Designing a nanobody against receptor-type tyrosine-protein phosphatase beta

The target is a fibronectin type-III domain of human receptor-type tyrosine-protein phosphatase beta. The site lies mostly on beta strands, with a few loop residues, and mixes methionines and other nonpolar side chains with polar and charged ones.

Target sequence: PSPVKDIGISTKANSLLISWSHGSGNVERYRLMLMDKGILVHGGVVDKHATSYAFHGLTPGYLYNLTVMTEAAGLQNYRWKLVRTA

The binder, a nanobody of 120 residues, starts as: QVQLQESGGGLVQAGGSLRLSCAASGRTDGLAQMAWFRQTPGKEREFVAAIFWNVGLTLYADSVKGRLTISRGNAKNTVSLQMNVLKPDDTAVYYCAASVLRDGPARVYWGQGTQVTVSS

Computed backbone of the complex, before any changes:
């Protein structure tokens, strides 16, 4: 599977709304991950039709690694960005 | 609700190797990541390596790339850290961490740590 396209981020003090476009190839699911200095602190999984996901309960002013992973047939790909909450 | 048990630490000469292991027990449903951190006195814990449980993705700190390898262990819910070409600067207490996703934010659990000492 290919990475997602066009990751959009709407930031608030304690939440992030993530949007993306489907990449090429087969996708069975998307995995959303927020990491704090390497440790996974928030995550979620959505089906292949989803193009958005919201994280809640975040720490204001904090820098996260947002990783959006595509998974299919035991294979994966991903795209990541650094994002700071308000 | 999750207990982590590290093993494999010890004293080794520079250039040597050690293999650390960590086993997670208790309520491990939803285990999403296991990771290694290390800490020297007077400094903050620093990230060493992580493995994402369901997808097998691994991450490494720049300071350890090529020398340390994280992998799943042979036993259930076990992670290993193979440490090669060890340097005195690798001396630290090594902590295992686990991130568990059930509802809401991840819950992060920590082990008690295992000492690694690298003599020059």
């Amino acid at each position: 599977p290919s990475p997602v396209k066009d990751i959009g981020i709407s930031t608030k003090a304690n939440s992030l709304l993530i949007s993306w476009s489907h990449g090429s190839g087969n996708v069975e699911r998307y995995r959303l991950m927020l990491m704090d200095k390497g440790i996974l602190v928030h995550g979620g999984v959505v089906d292949k039709h989803a193009t958005s996901y919201a994280f809640h309960g975040l720490t204001p002013g904090y820098l996260y690694n947002l990783t959006v992973m595509t998974e299919a047939a035991g294979l994966q790909n991903y795209r990541w960005k650094l994002v700071r909450t308000a | 609700q999750v207990q982590l048990q590290e093993s494999g630490g010890g004293l080794v000469q520079a250039g040597g190797s050690l293999r650390l292991s960590c086993a997670a027990s208790g309520r491990t449903d939803g285990l999403a990541q296991m990771a290694w951190f290390r800490q020297t006195p007077g400094k903050e814990r620093e990230f060493v390596a992580a493995i994402f449980w369901n997808v097998g993705l691994t991450l490494y700190a720049d300071s350890v790339k090529g020398r340390l390898t994280i992998s799943r262990g042979n036993a259930k819910n076990t992670v290993s850290l193979q440490m090669n070409v060890l340097k005195p600067d690798d001396t630290a207490v090594y902590y295992c961490a686990a991130s568990v996703l059930r509802d809401g934010p991840a819950r992060v659990y920590w082990g008690q740590g295992t000492q690694v000492t690298v003599s020059s």

Residues are numbered sequentially along each chain, without an antibody numbering scheme. All structures and outcomes are computed rather than measured, with each verdict on binding drawn from a predicted interface score.

At the outset, the binder's CDR1 and CDR3 loops meet the target between Gly38 and His42, while CDR2 covers the target's Met33, Met35 and Met69. Each round edits the working design, meaning the best binder so far.

1. What does arginine in place of Pro105 do in CDR3? Predicted binding is stronger, and the edit enters the working design. Both side chains rest against the target's His42, but the binder's neighboring Gly104 gains a backbone hydrogen bond to the target's Gly43. Removing proline's ring may let the loop settle along the target strand while arginine preserves the packing.

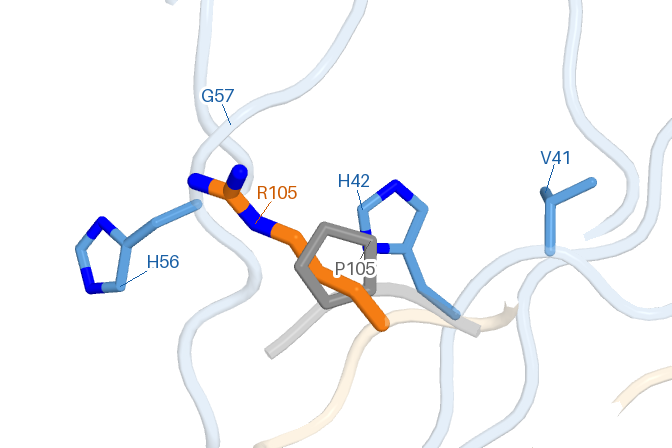
Arginine (orange) in place of Pro105 (gray), with the target's Val41, His42, His56 and Gly57 in blue. Throughout, dashed lines are the polar contacts of just the one model drawn; the text counts only contacts that most of the models share.

2. How does CDR3 take aspartate in place of Leu101, threonine in place of Gly104, methionine in place of Arg105 and tyrosine in place of Ala106? The variant is inferior by the score and is set aside. Binder positions 101 and 105 lose steady contact with the target. The tyrosine lies along target residues Leu40 to Gly43, but the backbone hydrogen bonds to Val41 and Gly43 disappear. The added packing seems a poor trade for these losses, though no single edit can be blamed.

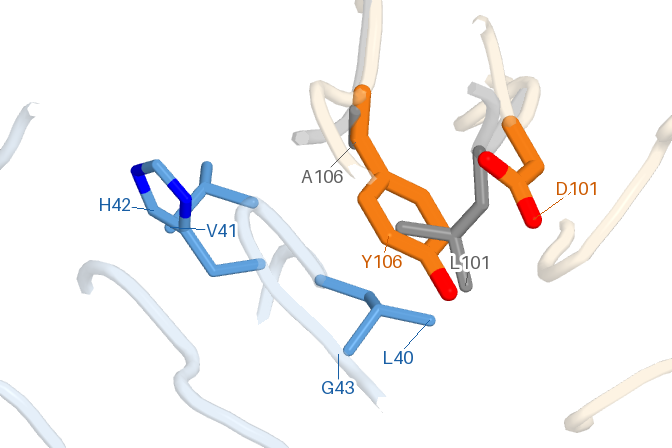
Tyrosine in place of Ala106 and aspartate in place of Leu101, with target residues Leu40 to Gly43.

3. What follows from tryptophan in place of Phe52 and glutamate in place of Asn54 in CDR2, with alanine in place of Ser99 and isoleucine in place of Val108 in CDR3? Predicted binding is weaker, so the working design stands. The glutamate forms a salt bridge with the target's Arg31, which asparagine only grazed, and isoleucine keeps the contact with the target's Ile39. However, the target's Leu40 loses its packing with binder position 52 and its hydrogen bond from the serine. A new charge pair does not guarantee a net gain.

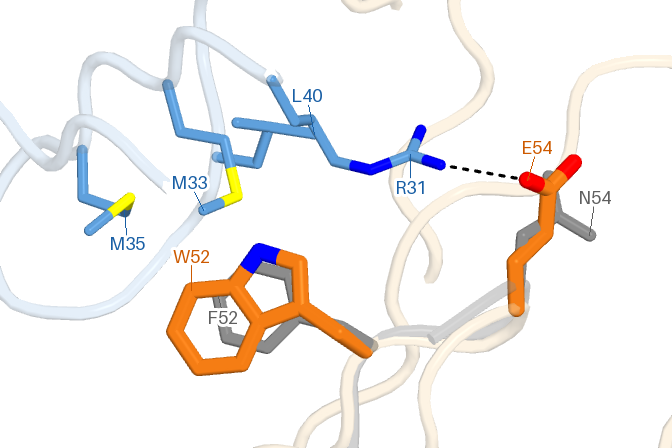
Tryptophan in place of Phe52 and glutamate in place of Asn54, with the target's Arg31, Met33, Met35 and Leu40.

4. What about isoleucine in place of Val55, proline in place of Gly56 and phenylalanine in place of Leu57 in CDR2, plus isoleucine in place of Val108? This set is superior by the score, and all four edits carry forward. The binder's Ile55 reaches the target's Arg31 as well as Met69. Its Pro56 leans on the target's Gln76 and takes over the backbone hydrogen bond that position 55 made to it. Its Phe57 touches the target's Met33 in addition to Met69 and Tyr78, while position 108 stays on the target's Ile39. Elsewhere, the binder's Phe47 and Leu59 pick up the target's Lys37 and Met35, respectively. Aromatic rings pack well against methionine and proline stiffens a loop, so both may help, but the credit belongs to the group.

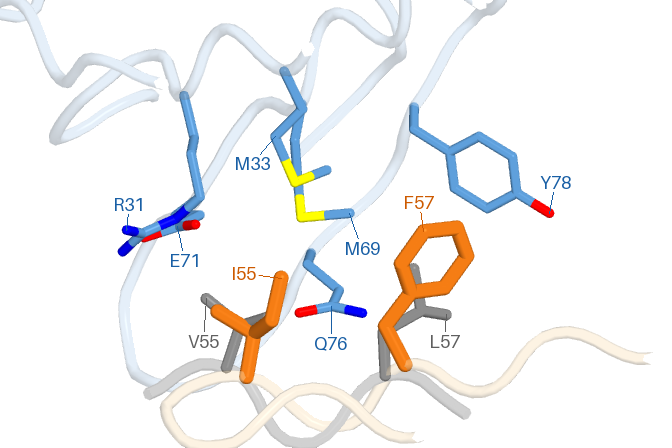
Isoleucine in place of Val55 and phenylalanine in place of Leu57, with the target's Arg31, Met33, Met69, Gln76 and Tyr78.

5. How does the binder fare with tyrosine in place of Phe52, glycine in place of Pro56, isoleucine in place of Leu59 and proline in place of Gly104? Predicted binding is far weaker, and the edits are dropped. The old residues engaged the target's Met33, Met35, Leu40, Gly43 and Gln76. The variant cannot be placed reliably on the target, so there are no new contacts to explain the fall.

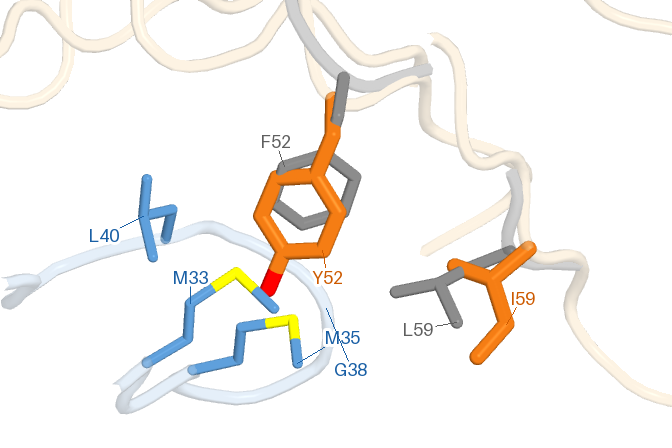
Tyrosine in place of Phe52 and isoleucine in place of Leu59, laid onto the earlier pose beside the target's Met33, Met35, Gly38 and Leu40.

6. What comes of valine in place of Ile55, arginine in place of Pro56, leucine in place of Phe57 and alanine in place of Ser99? The result is about level by the score, and the working design stays. Valine and arginine preserve their predecessors' contacts. Leucine keeps only the target's Tyr78, alanine gives up the hydrogen bond to the target's Leu40, and a salt bridge between the binder's framework Glu44 and the target's Lys37 goes. The contacts do not explain why these losses cost so little.

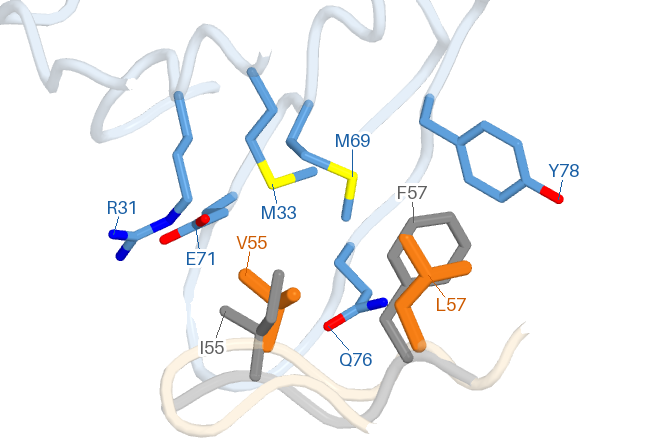
Valine in place of Ile55 and leucine in place of Phe57, with the target's Arg31, Met33, Met69 and Tyr78.

7. What does methionine in place of Ser99 do alone? It weakens predicted binding and is not kept. Serine sat against the target's Ile39 and Leu40 and hydrogen-bonded to the latter's backbone, whereas methionine touches only Ile39. The binder's Gln33 also stops packing against that leucine, which suggests that the longer side chain crowds a tight spot.

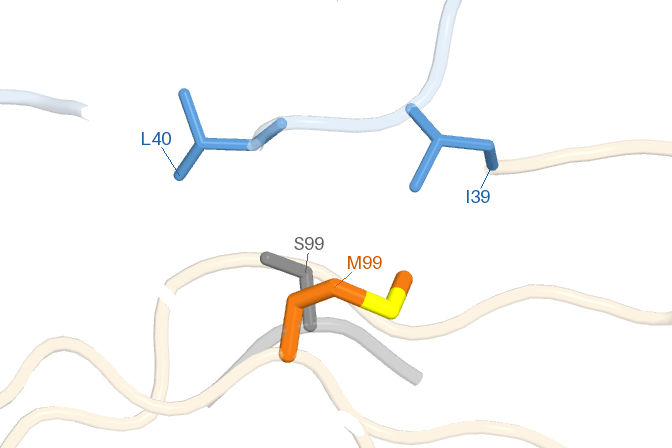
Methionine in place of Ser99, with the target's Ile39 and Leu40.

8. Does a charge reversal in CDR3, aspartate in place of Arg107, matter? Predicted binding is about the same, and arginine stays. Neither side chain holds a steady contact with the target. The salt bridge from the binder's Glu44 is lost again without evident cost, so it probably contributes little.

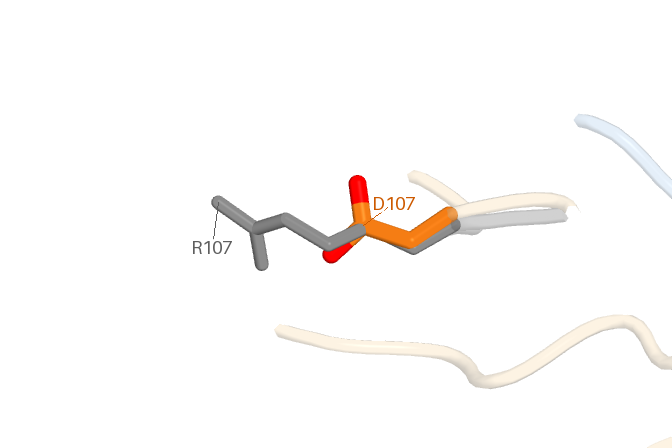
Aspartate in place of Arg107, with no target residue near enough to draw.

9. What happens with proline in place of Gly104 by itself? The variant is inferior by the score, so glycine remains. The backbone hydrogen bond to the target's Gly43 survives, but distant contacts go, including the bond from the binder's Pro56 to the target's Gln76 and the packing of its Leu59 against the target's Met35. Glycine allows backbone shapes that proline cannot adopt, and losing them may subtly change how the whole binder sits.

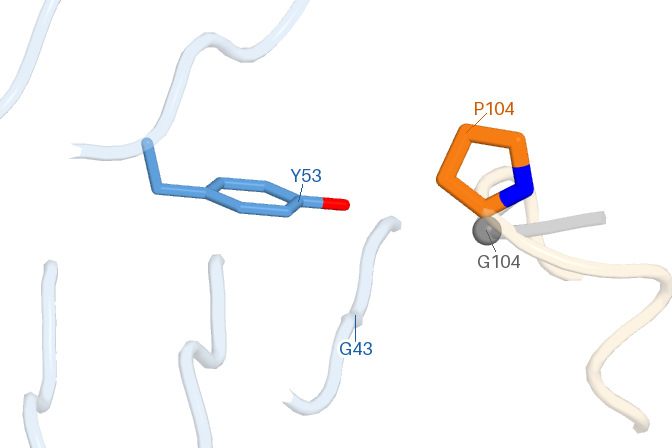
Proline in place of Gly104, with the target's Gly43 and Tyr53.

10. How do edits across all three loops play out, with phenylalanine in place of Gln33, isoleucine in place of Phe52, tyrosine in place of Pro56 and tyrosine in place of Ala97? Predicted binding is far weaker, and none is retained. No trustworthy model of the complex emerges. The binder's Gln33 had hydrogen-bonded to the target backbone at Gly38 and Leu40, which a phenylalanine side chain cannot do, but that is only one possible cause.

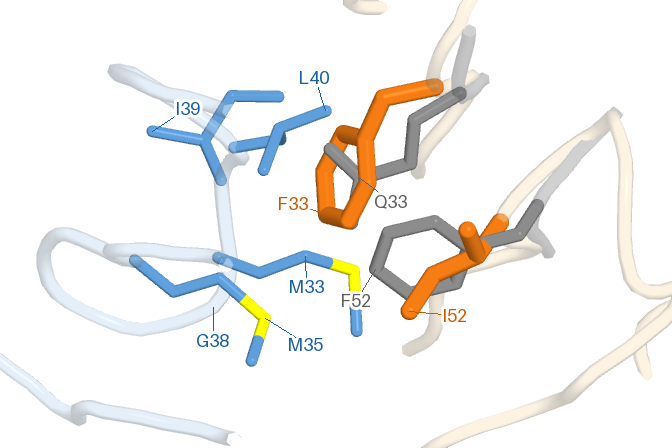
Phenylalanine in place of Gln33 and isoleucine in place of Phe52, laid onto the earlier pose beside the target's Met33, Met35 and Gly38 to Leu40.

11. What is the effect of glycine in place of Arg105? By the score it is inferior, and arginine is kept. Arginine lay against the target's His42, while glycine only brushes that residue and its neighbor Val41. Read with round 1, this suggests that a freer backbone is not enough here and that the side chain matters too.

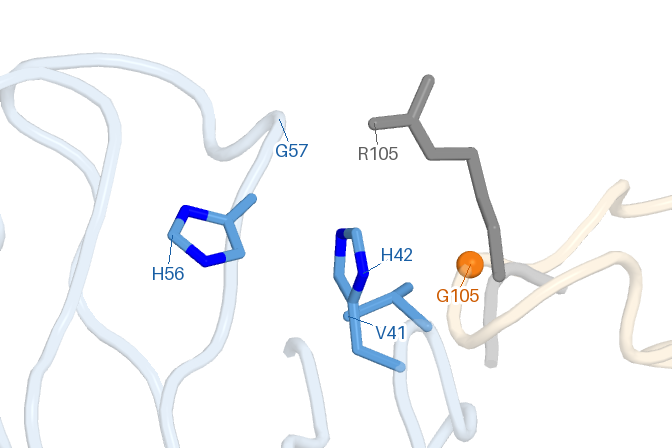
Glycine in place of Arg105, with the target's Val41, His42, His56 and Gly57.

12. Where do leucine in place of Ile55, histidine in place of Leu59, phenylalanine in place of Ala97 and tyrosine in place of Ala106 lead? They give weaker predicted binding and are discarded. The binder shifts on the target. Tyrosine hydrogen-bonds to the target's Arg31 and spreads over a broad patch, histidine bonds to the backbone of the target's Lys37, and phenylalanine meets its Ile39. Leucine, however, has only a glancing hold on the target's Met69, and the backbone bond from binder position 106 moves from the target's Val41 to Gly43. The new contacts may come at the price of a better-fitting alignment.

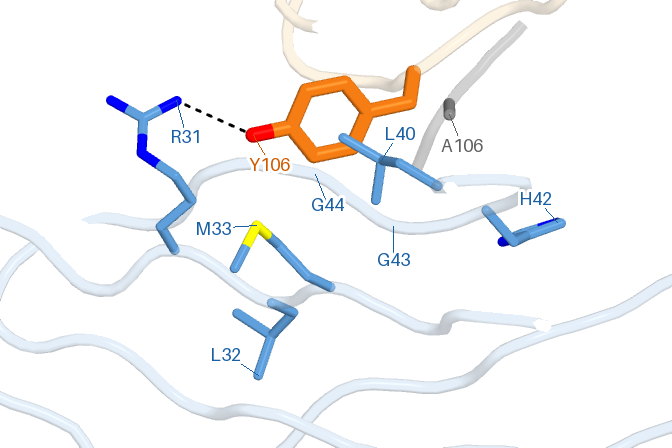
Tyrosine in place of Ala106, with the old binder laid onto the new pose near the target's Arg31, Met33, Leu40, His42 and Gly43.

13. What does serine in place of Asp103 bring to CDR3? The two designs are about even by the score, so aspartate stays. Neither residue makes lasting contact with the target, which probably explains why removing the charge matters so little.

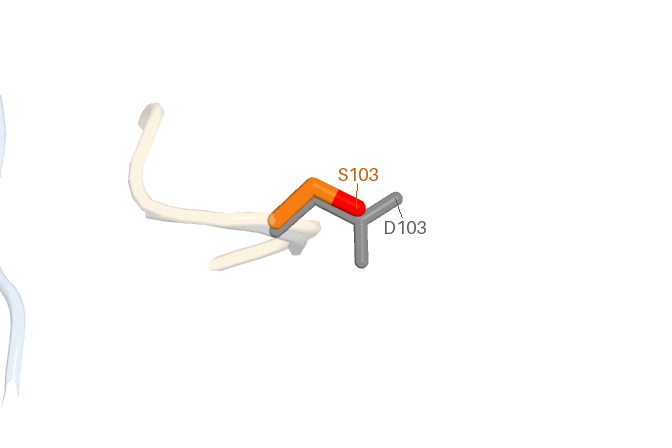
Serine in place of Asp103, with no target residue within drawing range.

14. How does tryptophan in place of Phe52 perform on its own? Predicted binding is essentially unchanged, and phenylalanine remains. The larger ring still covers the target's Met33 and Met35, though it leaves Leu40. These methionines appear to accept either ring.

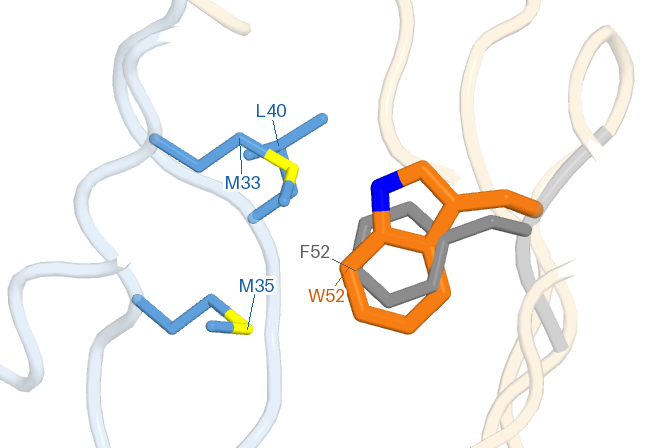
Tryptophan in place of Phe52, with the target's Met33, Met35 and Leu40.

15. What results from glycine in place of Ala50 and valine in place of Ile55 in CDR2, with leucine in place of both Gly104 and Ile108 in CDR3? The variant is far inferior by the score and is left behind. Its position on the target is too uncertain for contacts to be read. The binder's Gly104, which paired with the target's Gly43, is a suspect given round 9, but this round does not isolate it.

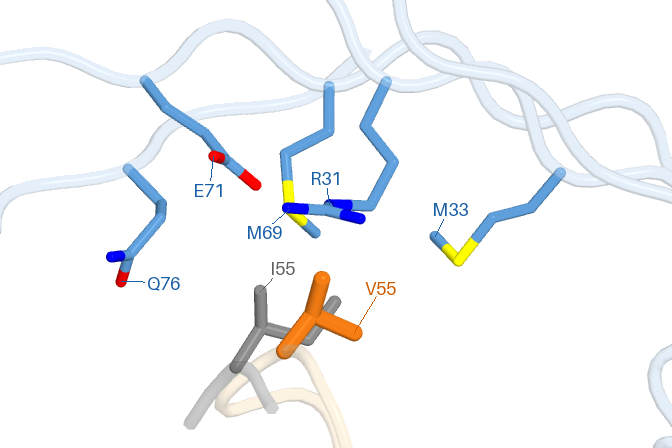
Valine in place of Ile55, with the target's Arg31, Met33, Met69, Glu71 and Gln76.

16. What about alanine in place of Ser99 as the only edit? Predicted binding holds about steady, and serine stays. Alanine loses the hydrogen bond to the target's Leu40 and scarcely reaches that residue. Since methionine does worse here, small size seems to matter more than the bond. With round 14, this points to the glutamate or the combination of edits as the trouble in round 3, although the working design was different then.

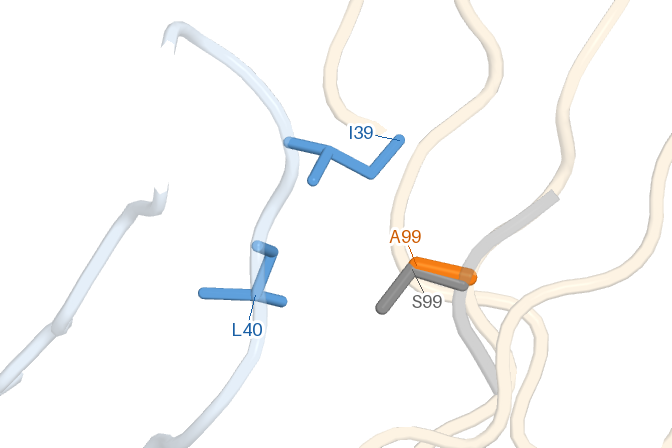
Alanine in place of Ser99, with the target's Ile39 and Leu40.

17. How do valine in place of Ile55, arginine in place of Pro56 and leucine in place of Phe57 combine with serine in place of Asp103? The score is roughly a tie, leaving the working design as it is. Valine keeps the contacts of isoleucine, and serine stays clear of the target. Arginine retains the backbone bond to the target's Gln76 and adds a hydrogen bond to its Gly74 backbone, while leucine lets go of the target's Met33 and Met69. As in round 6, this stretch of CDR2 seems to have more than one workable sequence.

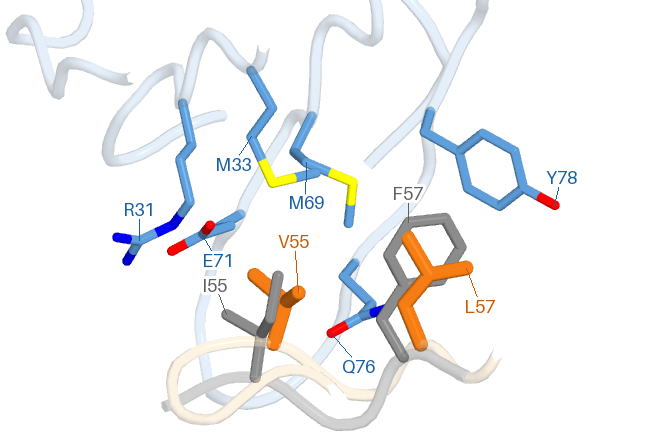
Valine in place of Ile55 and leucine in place of Phe57, beside the target's Arg31, Met33, Met69, Gln76 and Tyr78.

The best design overall comes from round 4, and its predicted binding is far stronger than that of the start. It carries arginine in place of Pro105, isoleucine in place of both Val55 and Val108, proline in place of Gly56 and phenylalanine in place of Leu57.

Final sequence: QVQLQESGGGLVQAGGSLRLSCAASGRTDGLAQMAWFRQTPGKEREFVAAIFWNIPFTLYADSVKGRLTISRGNAKNTVSLQMNVLKPDDTAVYYCAASVLRDGRARIYWGQGTQVTVSS

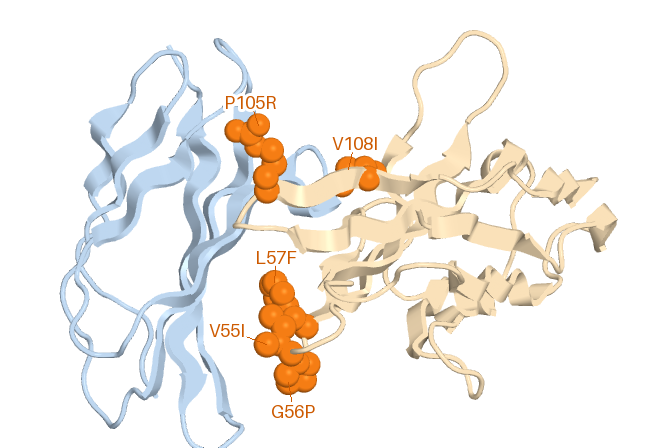
The whole final complex, with the target pale blue, the binder pale orange and the side chains that differ from the start as orange spheres.

Against this target, the predictions favor a CDR3 that pairs backbone to backbone with the target's Val41 and Gly43, using glycine at binder position 104 and alanine at 106. They also favor a side chain such as arginine at 105 to lie on the target's His42, and a small one, serine or alanine, at 99. The binder's Gln33 supplies hydrogen bonds to the target backbone, and its nonpolar Phe37, Leu101 and Ile108 cover the target's Ile39 and Leu40, although none of these is tested alone.

In CDR2, the predictions favor phenylalanine or tryptophan at 52 over the target's Met33 and Met35, and nonpolar side chains at 55 and 57 against the target's Met69 and Tyr78. Position 56, as proline or arginine, offers a backbone bond to the target's Gln76. Binder positions 103 and 107 tolerate the charge changes tried.

The predictions argue against methionine at binder position 99, proline at 104 and glycine at 105. Aromatic bulk at 97 or 106 is also suspect, though it appears only alongside other edits. Extra contacts that come with a disturbed CDR3 backbone pairing do not improve predicted binding in these rounds.